The target is acyl-CoA dehydrogenase family member 11 from Anthozoa, possibly a single domain of it: MDTSEVRAEHKFDRIALDKYLARHLRGYPSNSNENLVVRQYRHGQSNPTFYMRKGSQEFVMRKKPPGKLLRHAHQVEREFDFTEALHKVGFPVATPLHLCQDVSVVGTEFYIMEHVQV

The starting binder is a nanobody: QVQLVETGGGLVQAGGSLRLSCAASGSTPSTTARGWFRQAPGKEREFVATIPRSATDTYYADSVKGRFTISRDNGKNMVYLQMHSLKPEDTAIYYCAALVNEIGPFSILSFYWGQGTQVTVSS

Folding the sequences together gives this model.
Amino acid sequence: MDTSEVRAEHKFDRIALDKYLARHLRGYPSNSNENLVVRQYRHGQSNPTFYMRKGSQEFVMRKKPPGKLLRHAHQVEREFDFTEALHKVGFPVATPLHLCQDVSVVGTEFYIMEHVQV
Amino acid sequence: QVQLVETGGGLVQAGGSLRLSCAASGSTPSTTARGWFRQAPGKEREFVATIPRSATDTYYADSVKGRFTISRDNGKNMVYLQMHSLKPEDTAIYYCAALVNEIGPFSILSFYWGQGTQVTVSS
Repeated sequence: MDTSEVRAEHKFDRIALDKYLARHLRGYPSNSNENLVVRQYRHGQSNPTFYMRKGSQEFVMRKKPPGKLLRHAHQVEREFDFTEALHKVGFPVATPLHLCQDVSVVGTEFYIMEHVQV
Repeated sequence: QVQLVETGGGLVQAGGSLRLSCAASGSTPSTTARGWFRQAPGKEREFVATIPRSATDTYYADSVKGRFTISRDNGKNMVYLQMHSLKPEDTAIYYCAALVNEIGPFSILSFYWGQGTQVTVSS
């Protein structure tokens, strides 16, 4: 797995995210004895991409980077919509699970998709 | 890296036709999924069409089915959107897109977007 610790400039509130996912993501464990594990993928992404695990559940988050952005760059909602369209027609993409446009959770918009084992 | 540039937008009368082009520069694998999206002022972004693999593997939003045709020329790294029977409701900025699988199976994807081209359909 080609991941590292979350880069300093991409850190976010993991407690806020954990609470949000417990309310909004089907199958997400709500028990308080397990920590949300977050690691960052190292390569090839226009938007920061994170491996995440809570208990036995694995998933991937993709988010806008923090700070001021170009209007047409880093639009995660476009990625989510494209992925949904492709998934509907059987193109092999990871299943898109949830789009969050509430910037109060991790500071930026993000979406969640299934983790696909290599 | 992949850069996408849309051309062919403009002003057209209702009932008219227009052809959008999307040129890709850089190394673009022939299996790259390509598509078109659009956004009208004050409205949410809308999927228009995709051509994920081959010229016969095409899919359209219901609002454009039968009027728009997506096609690709892999030798020229081009994707096209042929639009017929245009309506004022088709007025929007049209964005082409490419999805490239860079690492492993489909959890690590690179999305590339053009800057958009304006299509205005007058009544």

Numbering runs sequentially along each chain, without an antibody scheme. Every structure here is predicted, and every binding outcome is computed rather than measured.

The site spans a helix and its neighbouring loops and strands. On the helical side, target F82, A85, L86, V89 and nearby F91 form a hydrophobic surface, covered by the nanobody's framework and parts of all three CDRs. The binder's CDR3 also reaches target residues 41 to 45, R62, 92 to 94 and the C-terminal tail. The starting design is our first lead.

We begin with L to R at position 99 and P to L at position 105, and predicted binding is reduced. In the lead, binder L99 rests on target F82 and binder P105 on target V118. The variant cannot be placed reliably, so the cost of putting a charge against the hydrophobic helix is only an inference.

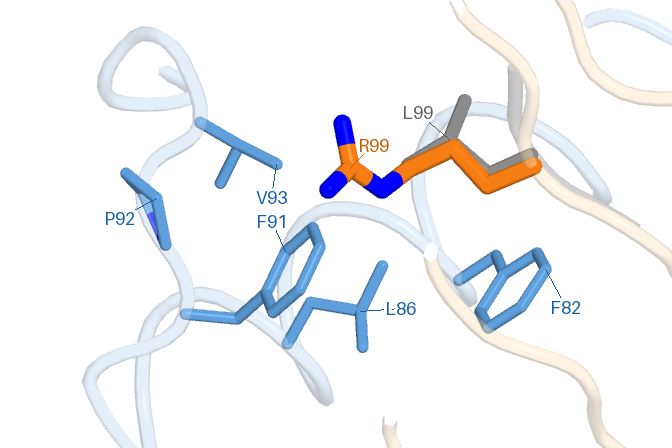
L to R at position 99, overlaid on the earlier pose near target F82, L86 and F91, with the old side chain gray, the new one orange and target residues blue. Dashes in these pictures mark polar contacts in a single prediction; the text goes by what most predictions agree on, which may be fewer bonds.

Next come T to R at position 50, Y to W at position 59 and S to V at position 110, which greatly underperform in silico. The original residues meet target L86, V89 and the G44 backbone, respectively. No dependable pose emerges; crowding at the helix and loss of serine's hydrogen bond are both plausible causes.

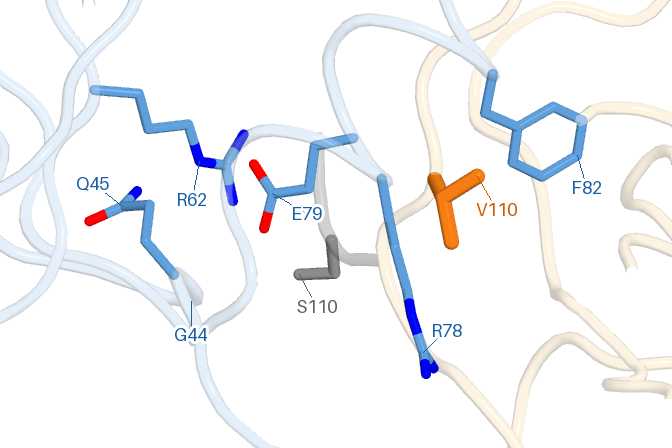
S to V at position 110, overlaid on the earlier pose near target G44, R62 and E79.

With T to Y at position 50 and F to K at position 111, predicted binding falls sharply. Binder F111 lies against target R62, E79 and F82. Lysine might pair with the glutamate but lacks the ring's broad face, and the complex is too uncertain to show which substitution matters.

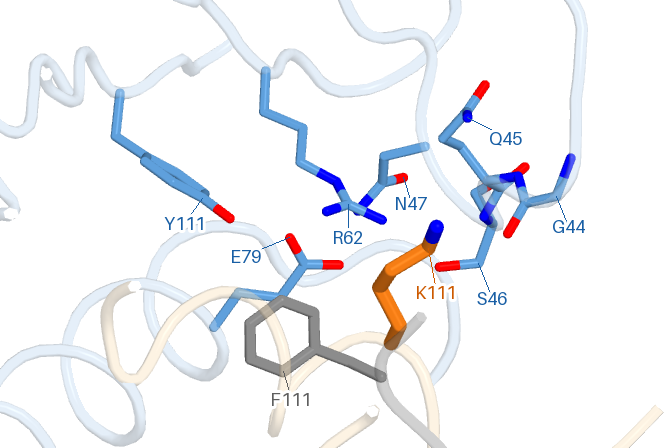
F to K at position 111, overlaid on the earlier pose near target S46, R62 and E79.

S to M at position 107 with F to R at position 111 also underperforms in silico. The pair removes that ring along with a serine hydrogen-bonded to the backbone of target V116. Again, the new contacts cannot be trusted.

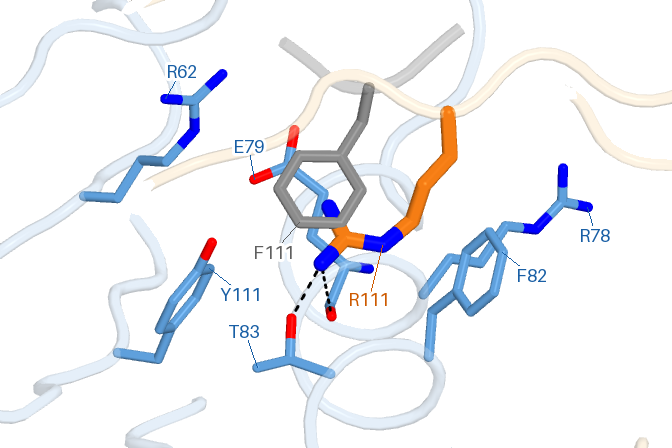
F to R at position 111, with target R62, E79 and F82.

Y to I at position 59 and A to D at position 97 leave predicted binding essentially unchanged, so the starting design stays. The isoleucine keeps contact with target V89 and adds F91, while the aspartate gives up alanine's contact with target F82. Gains and losses here and elsewhere may simply cancel.

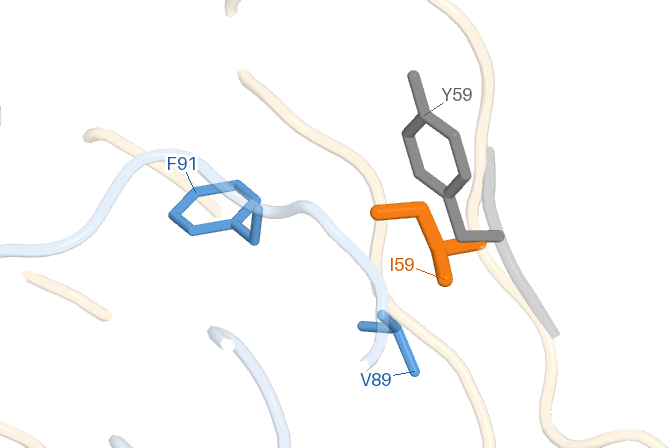
Y to I at position 59 beside target V89 and F91, with the old binder overlaid on the new pose.

The next round combines L to M at position 99 with S to D at position 110, and predicted binding is greatly improved. The pose shifts, and the methionine meets target L86 where leucine met F82. The aspartate trades serine's bond to the target G44 backbone for a hydrogen bond to target S46 and a salt bridge with R62. Binder F47 also spreads onto target L86 and V89.

The charge pair is an attractive explanation, despite the nearby negative charge of target E79, but neither substitution is tested alone. Both are carried forward in the current lead.

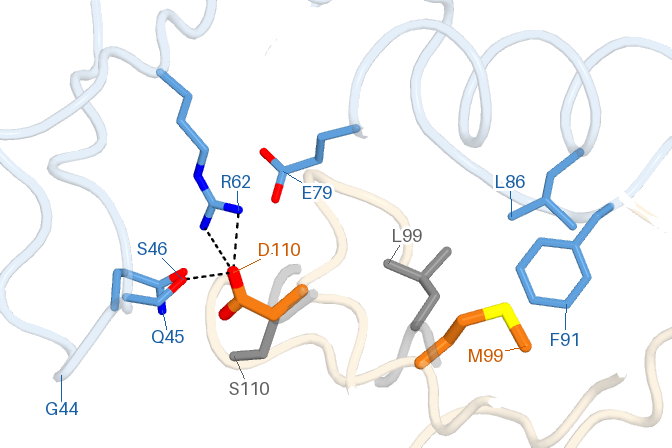
S to D at position 110 and L to M at position 99, with target S46, R62, E79 and L86.

On this background, T to Q at position 50 and I to W at position 108 strongly reduce predicted binding. Binder T50 sits against target L86 and F91, and binder I108 against the strand residues V60, R62, Y111 and M113 of the target. Both replacements may be too large, though there is no credible pose to confirm it.

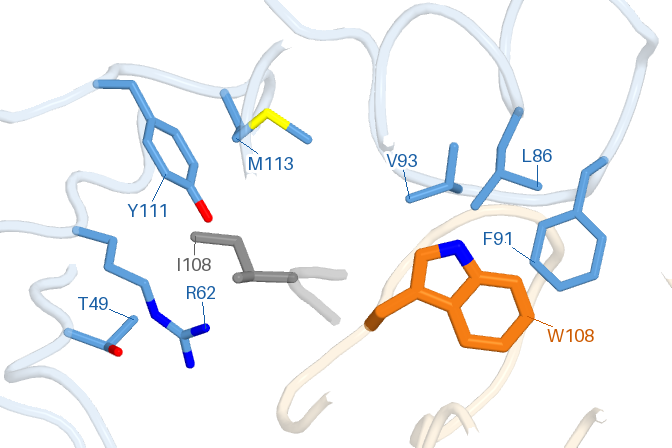
I to W at position 108, overlaid on the earlier pose near target R62, Y111 and M113.

A variant with I to V at position 108, L to P at position 109 and F to D at position 111 underperforms badly in silico. Its placement is unresolved, but the lead suggests hazards. Proline would constrain a backbone that hydrogen-bonds to target R62, and aspartate would put an acid where a ring meets target E79, F82 and L86.

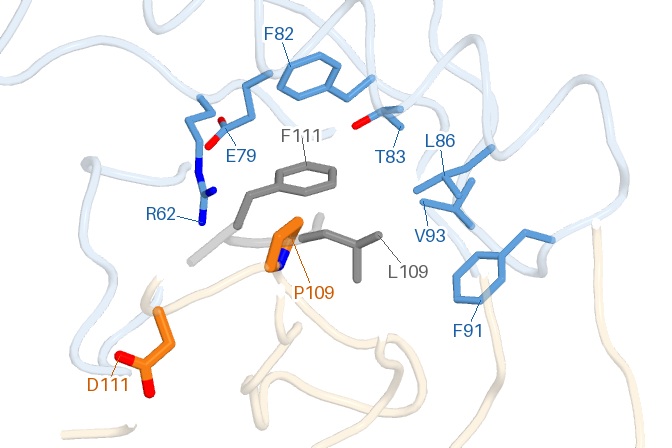
F to D at position 111 and L to P at position 109, overlaid on the earlier pose near target R62, E79 and F82.

Changing G to R at position 104, F to Y at position 106 and L to N at position 109 brings a large drop in predicted binding. The original residues graze target V118, cover P92 and lean on V93, respectively. Asparagine probably suits that valine poorly, but without a settled pose the effects cannot be separated.

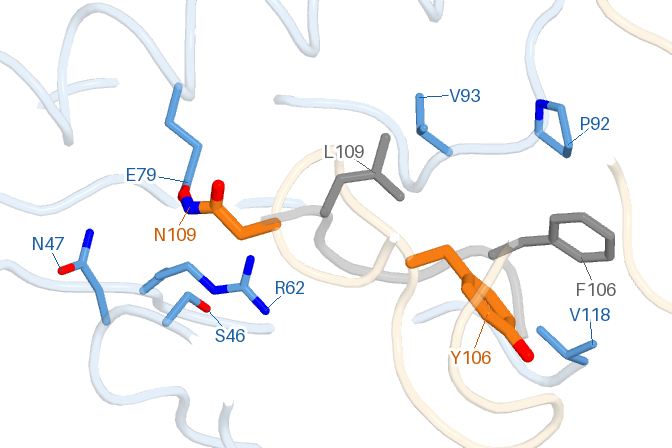
F to Y at position 106 and L to N at position 109, with target R62, P92 and V93.

For F to L at position 106 and F to V at position 111, predicted binding is much reduced. No convincing complex forms although both replacements are hydrophobic. Size or ring shape therefore seems to matter against target P92, the target helix or both.

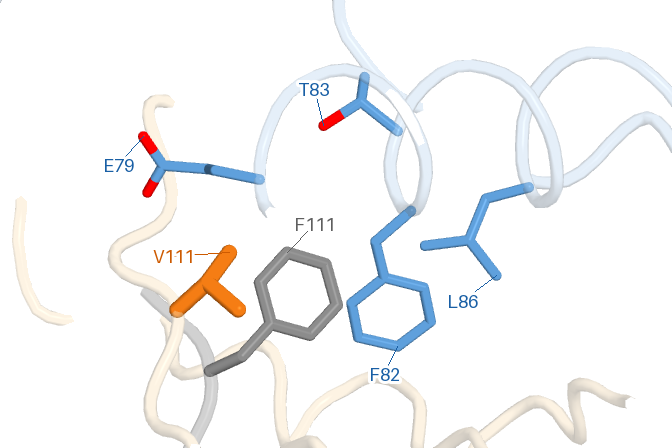
F to V at position 111, with target E79, F82 and L86.

Y to S at position 59 and I to T at position 103 together underperform by a wide margin in silico. Binder Y59 covers target V89, G90 and F91, while binder I103 meets target Y41, Q45 and T49. Smaller, polar side chains probably weaken both patches, though the variant's pose is uncertain.

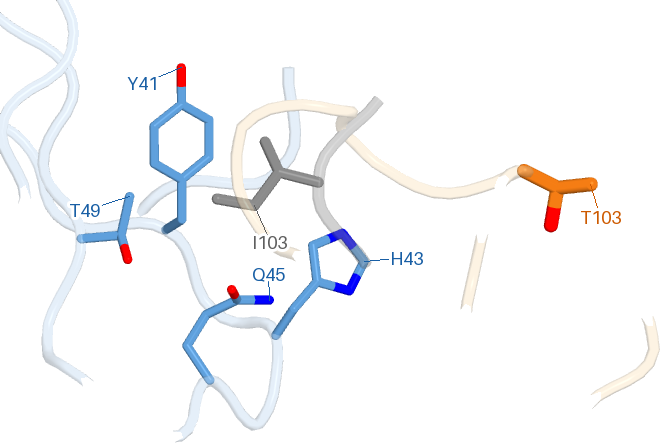
I to T at position 103, overlaid on the earlier pose near target Y41, Q45 and T49.

With Y to M at position 59 and F to R at position 106, predicted binding is reduced. Methionine retains tyrosine's contacts with target V89, G90 and F91. Arginine, however, only brushes target P92, and the backbone hydrogen bond to target A94 disappears. That makes binder position 106 the likelier source of the loss.

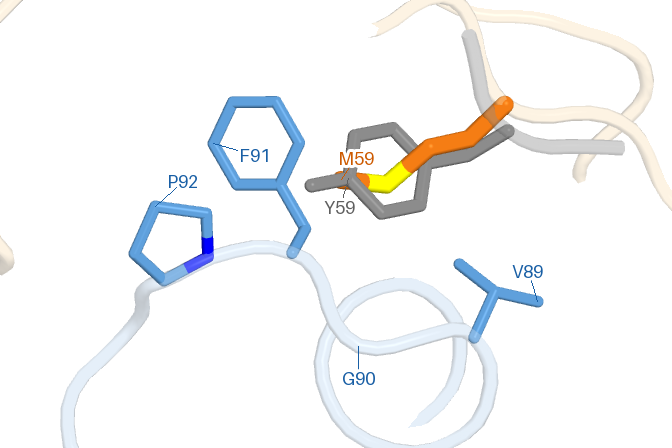
Y to M at position 59, with target V89, G90 and F91.

The following round makes A to K at position 33, F to W at position 106 and S to V at position 107, and it heavily underperforms in silico. Binder A33 touches target F91, an awkward neighbour for a long, charged side chain, and tryptophan may crowd target P92. Neither idea can be checked, since the binder finds no clear placement.

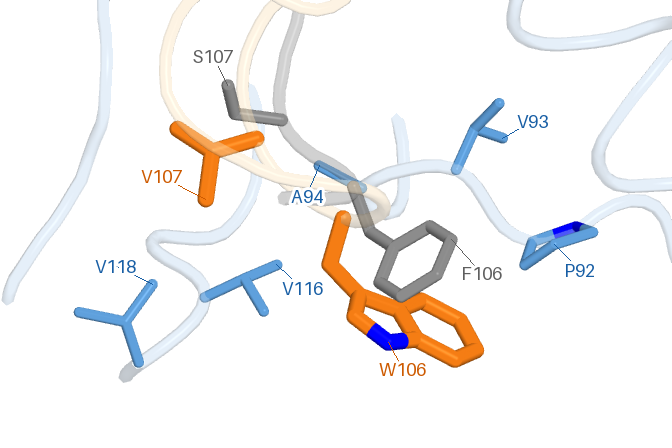
F to W at position 106 and S to V at position 107, with target P92, V93 and A94.

Combining E to Y at position 102, S to V at position 107 and F to V at position 111 sharply reduces predicted binding. Binder E102 and S107 make only glancing contacts in the current lead, whereas F111 is seated on the target helix. The new pose is unreliable, but every variant that loses this ring has fared worse.

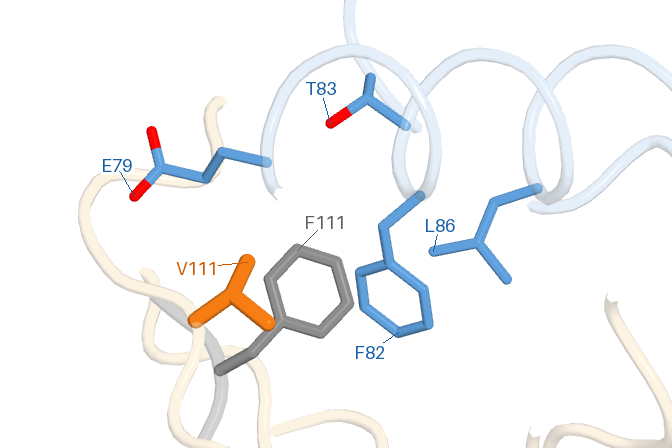
F to V at position 111, beside target E79, F82, T83 and L86.

Y to S at position 59, E to N at position 102 and D to H at position 110 underperform the current lead in silico. Serine keeps only target V89, and asparagine has no lasting partner. Histidine loses aspartate's bonds to target S46 and R62. The pose shifts and regains some starting contacts, consistent with binder D110 helping to set the lead's orientation.

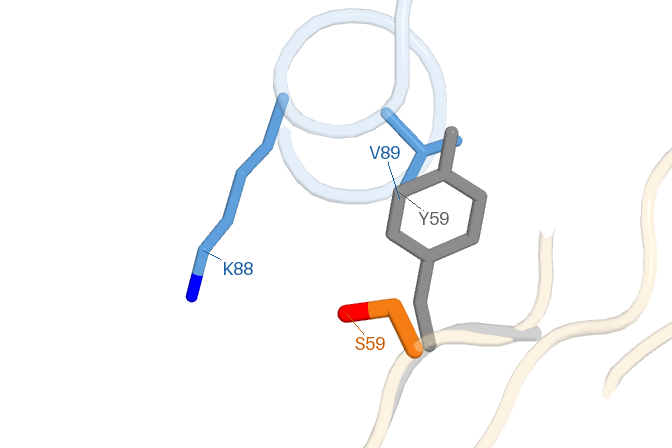
Y to S at position 59 beside target K88 and V89, with the old binder overlaid on the new pose.

G to A at position 104, S to P at position 107 and L to Y at position 109 outperform the current lead in silico. Where serine only skimmed the surface, proline nestles against target V93, A94 and V116, with a backbone hydrogen bond to A94. Tyrosine preserves leucine's contacts with target R62 and V93, and adds packing against target F91 and a hydrogen bond to the P92 backbone.

The alanine makes no stable contact, while binder E102 gains hydrogen bonds to the backbone around target G44. Proline may stiffen CDR3 as tyrosine extends its reach, but the gain belongs to the set. All three substitutions join the current lead.

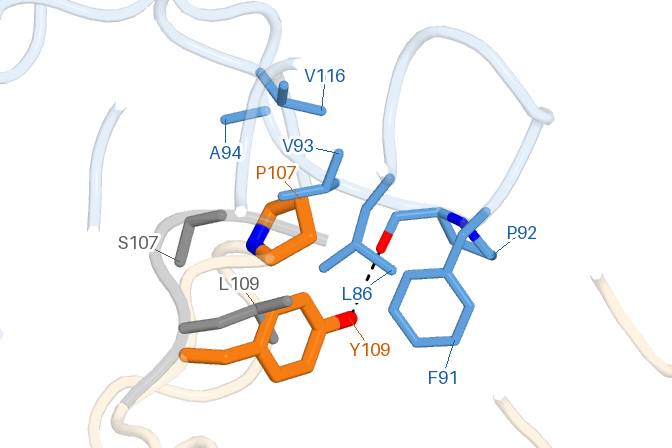
L to Y at position 109 and S to P at position 107, with target F91, P92, V93, A94 and V116.

With D to T at position 57 and I to D at position 103, predicted binding is reduced. Binder position 57 has no consistent target contact either way. Isoleucine was packed against target Y41, H43 and T49, whereas aspartate merely grazes H43, and binder E102 loses its bonds to the target backbone. Lost hydrophobic packing at position 103 is the likely cause.

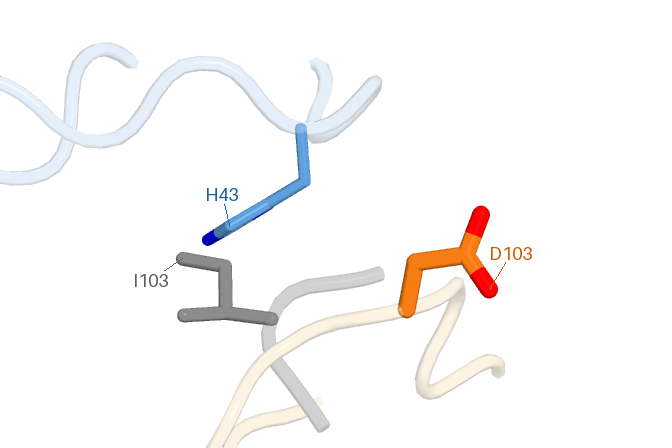
I to D at position 103 beside target H43, with the old binder overlaid on the new pose.

The best design overall carries M99, A104, P107, Y109 and D110. It far outperforms the start in silico, with a confidently predicted interface: QVQLVETGGGLVQAGGSLRLSCAASGSTPSTTARGWFRQAPGKEREFVATIPRSATDTYYADSVKGRFTISRDNGKNMVYLQMHSLKPEDTAIYYCAAMVNEIAPFPIYDFYWGQGTQVTVSS

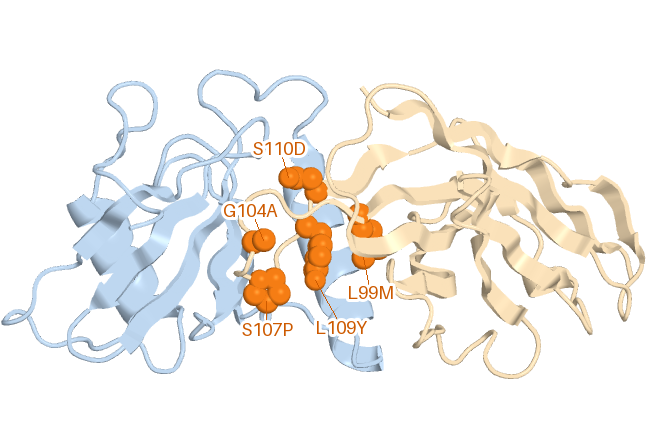
The final complex, with the target pale blue, the binder pale orange and side chains that differ from the start as orange spheres.

Against this target, the predictions favor a binder that covers the hydrophobic patch at target F82, L86, V89 and F91. Binder F37, F47, Y59, M99 and W113 supply that cover, together with a phenylalanine at position 111. Along CDR3, they favor hydrophobic isoleucines at positions 103 and 108, phenylalanine at 106, proline at 107 beside target A94, and a tyrosine at 109 that both packs and hydrogen-bonds. Acids fit where they have partners: binder D110 with target R62 and S46, and binder E102 with the target loop from G44 to S46.

The predictions argue against replacing the phenylalanines at binder positions 106 and 111, making 103 polar, enlarging 50 or 108, and putting positive charge at 33 or 99. Because every substitution comes with others, these are patterns across combinations rather than isolated effects.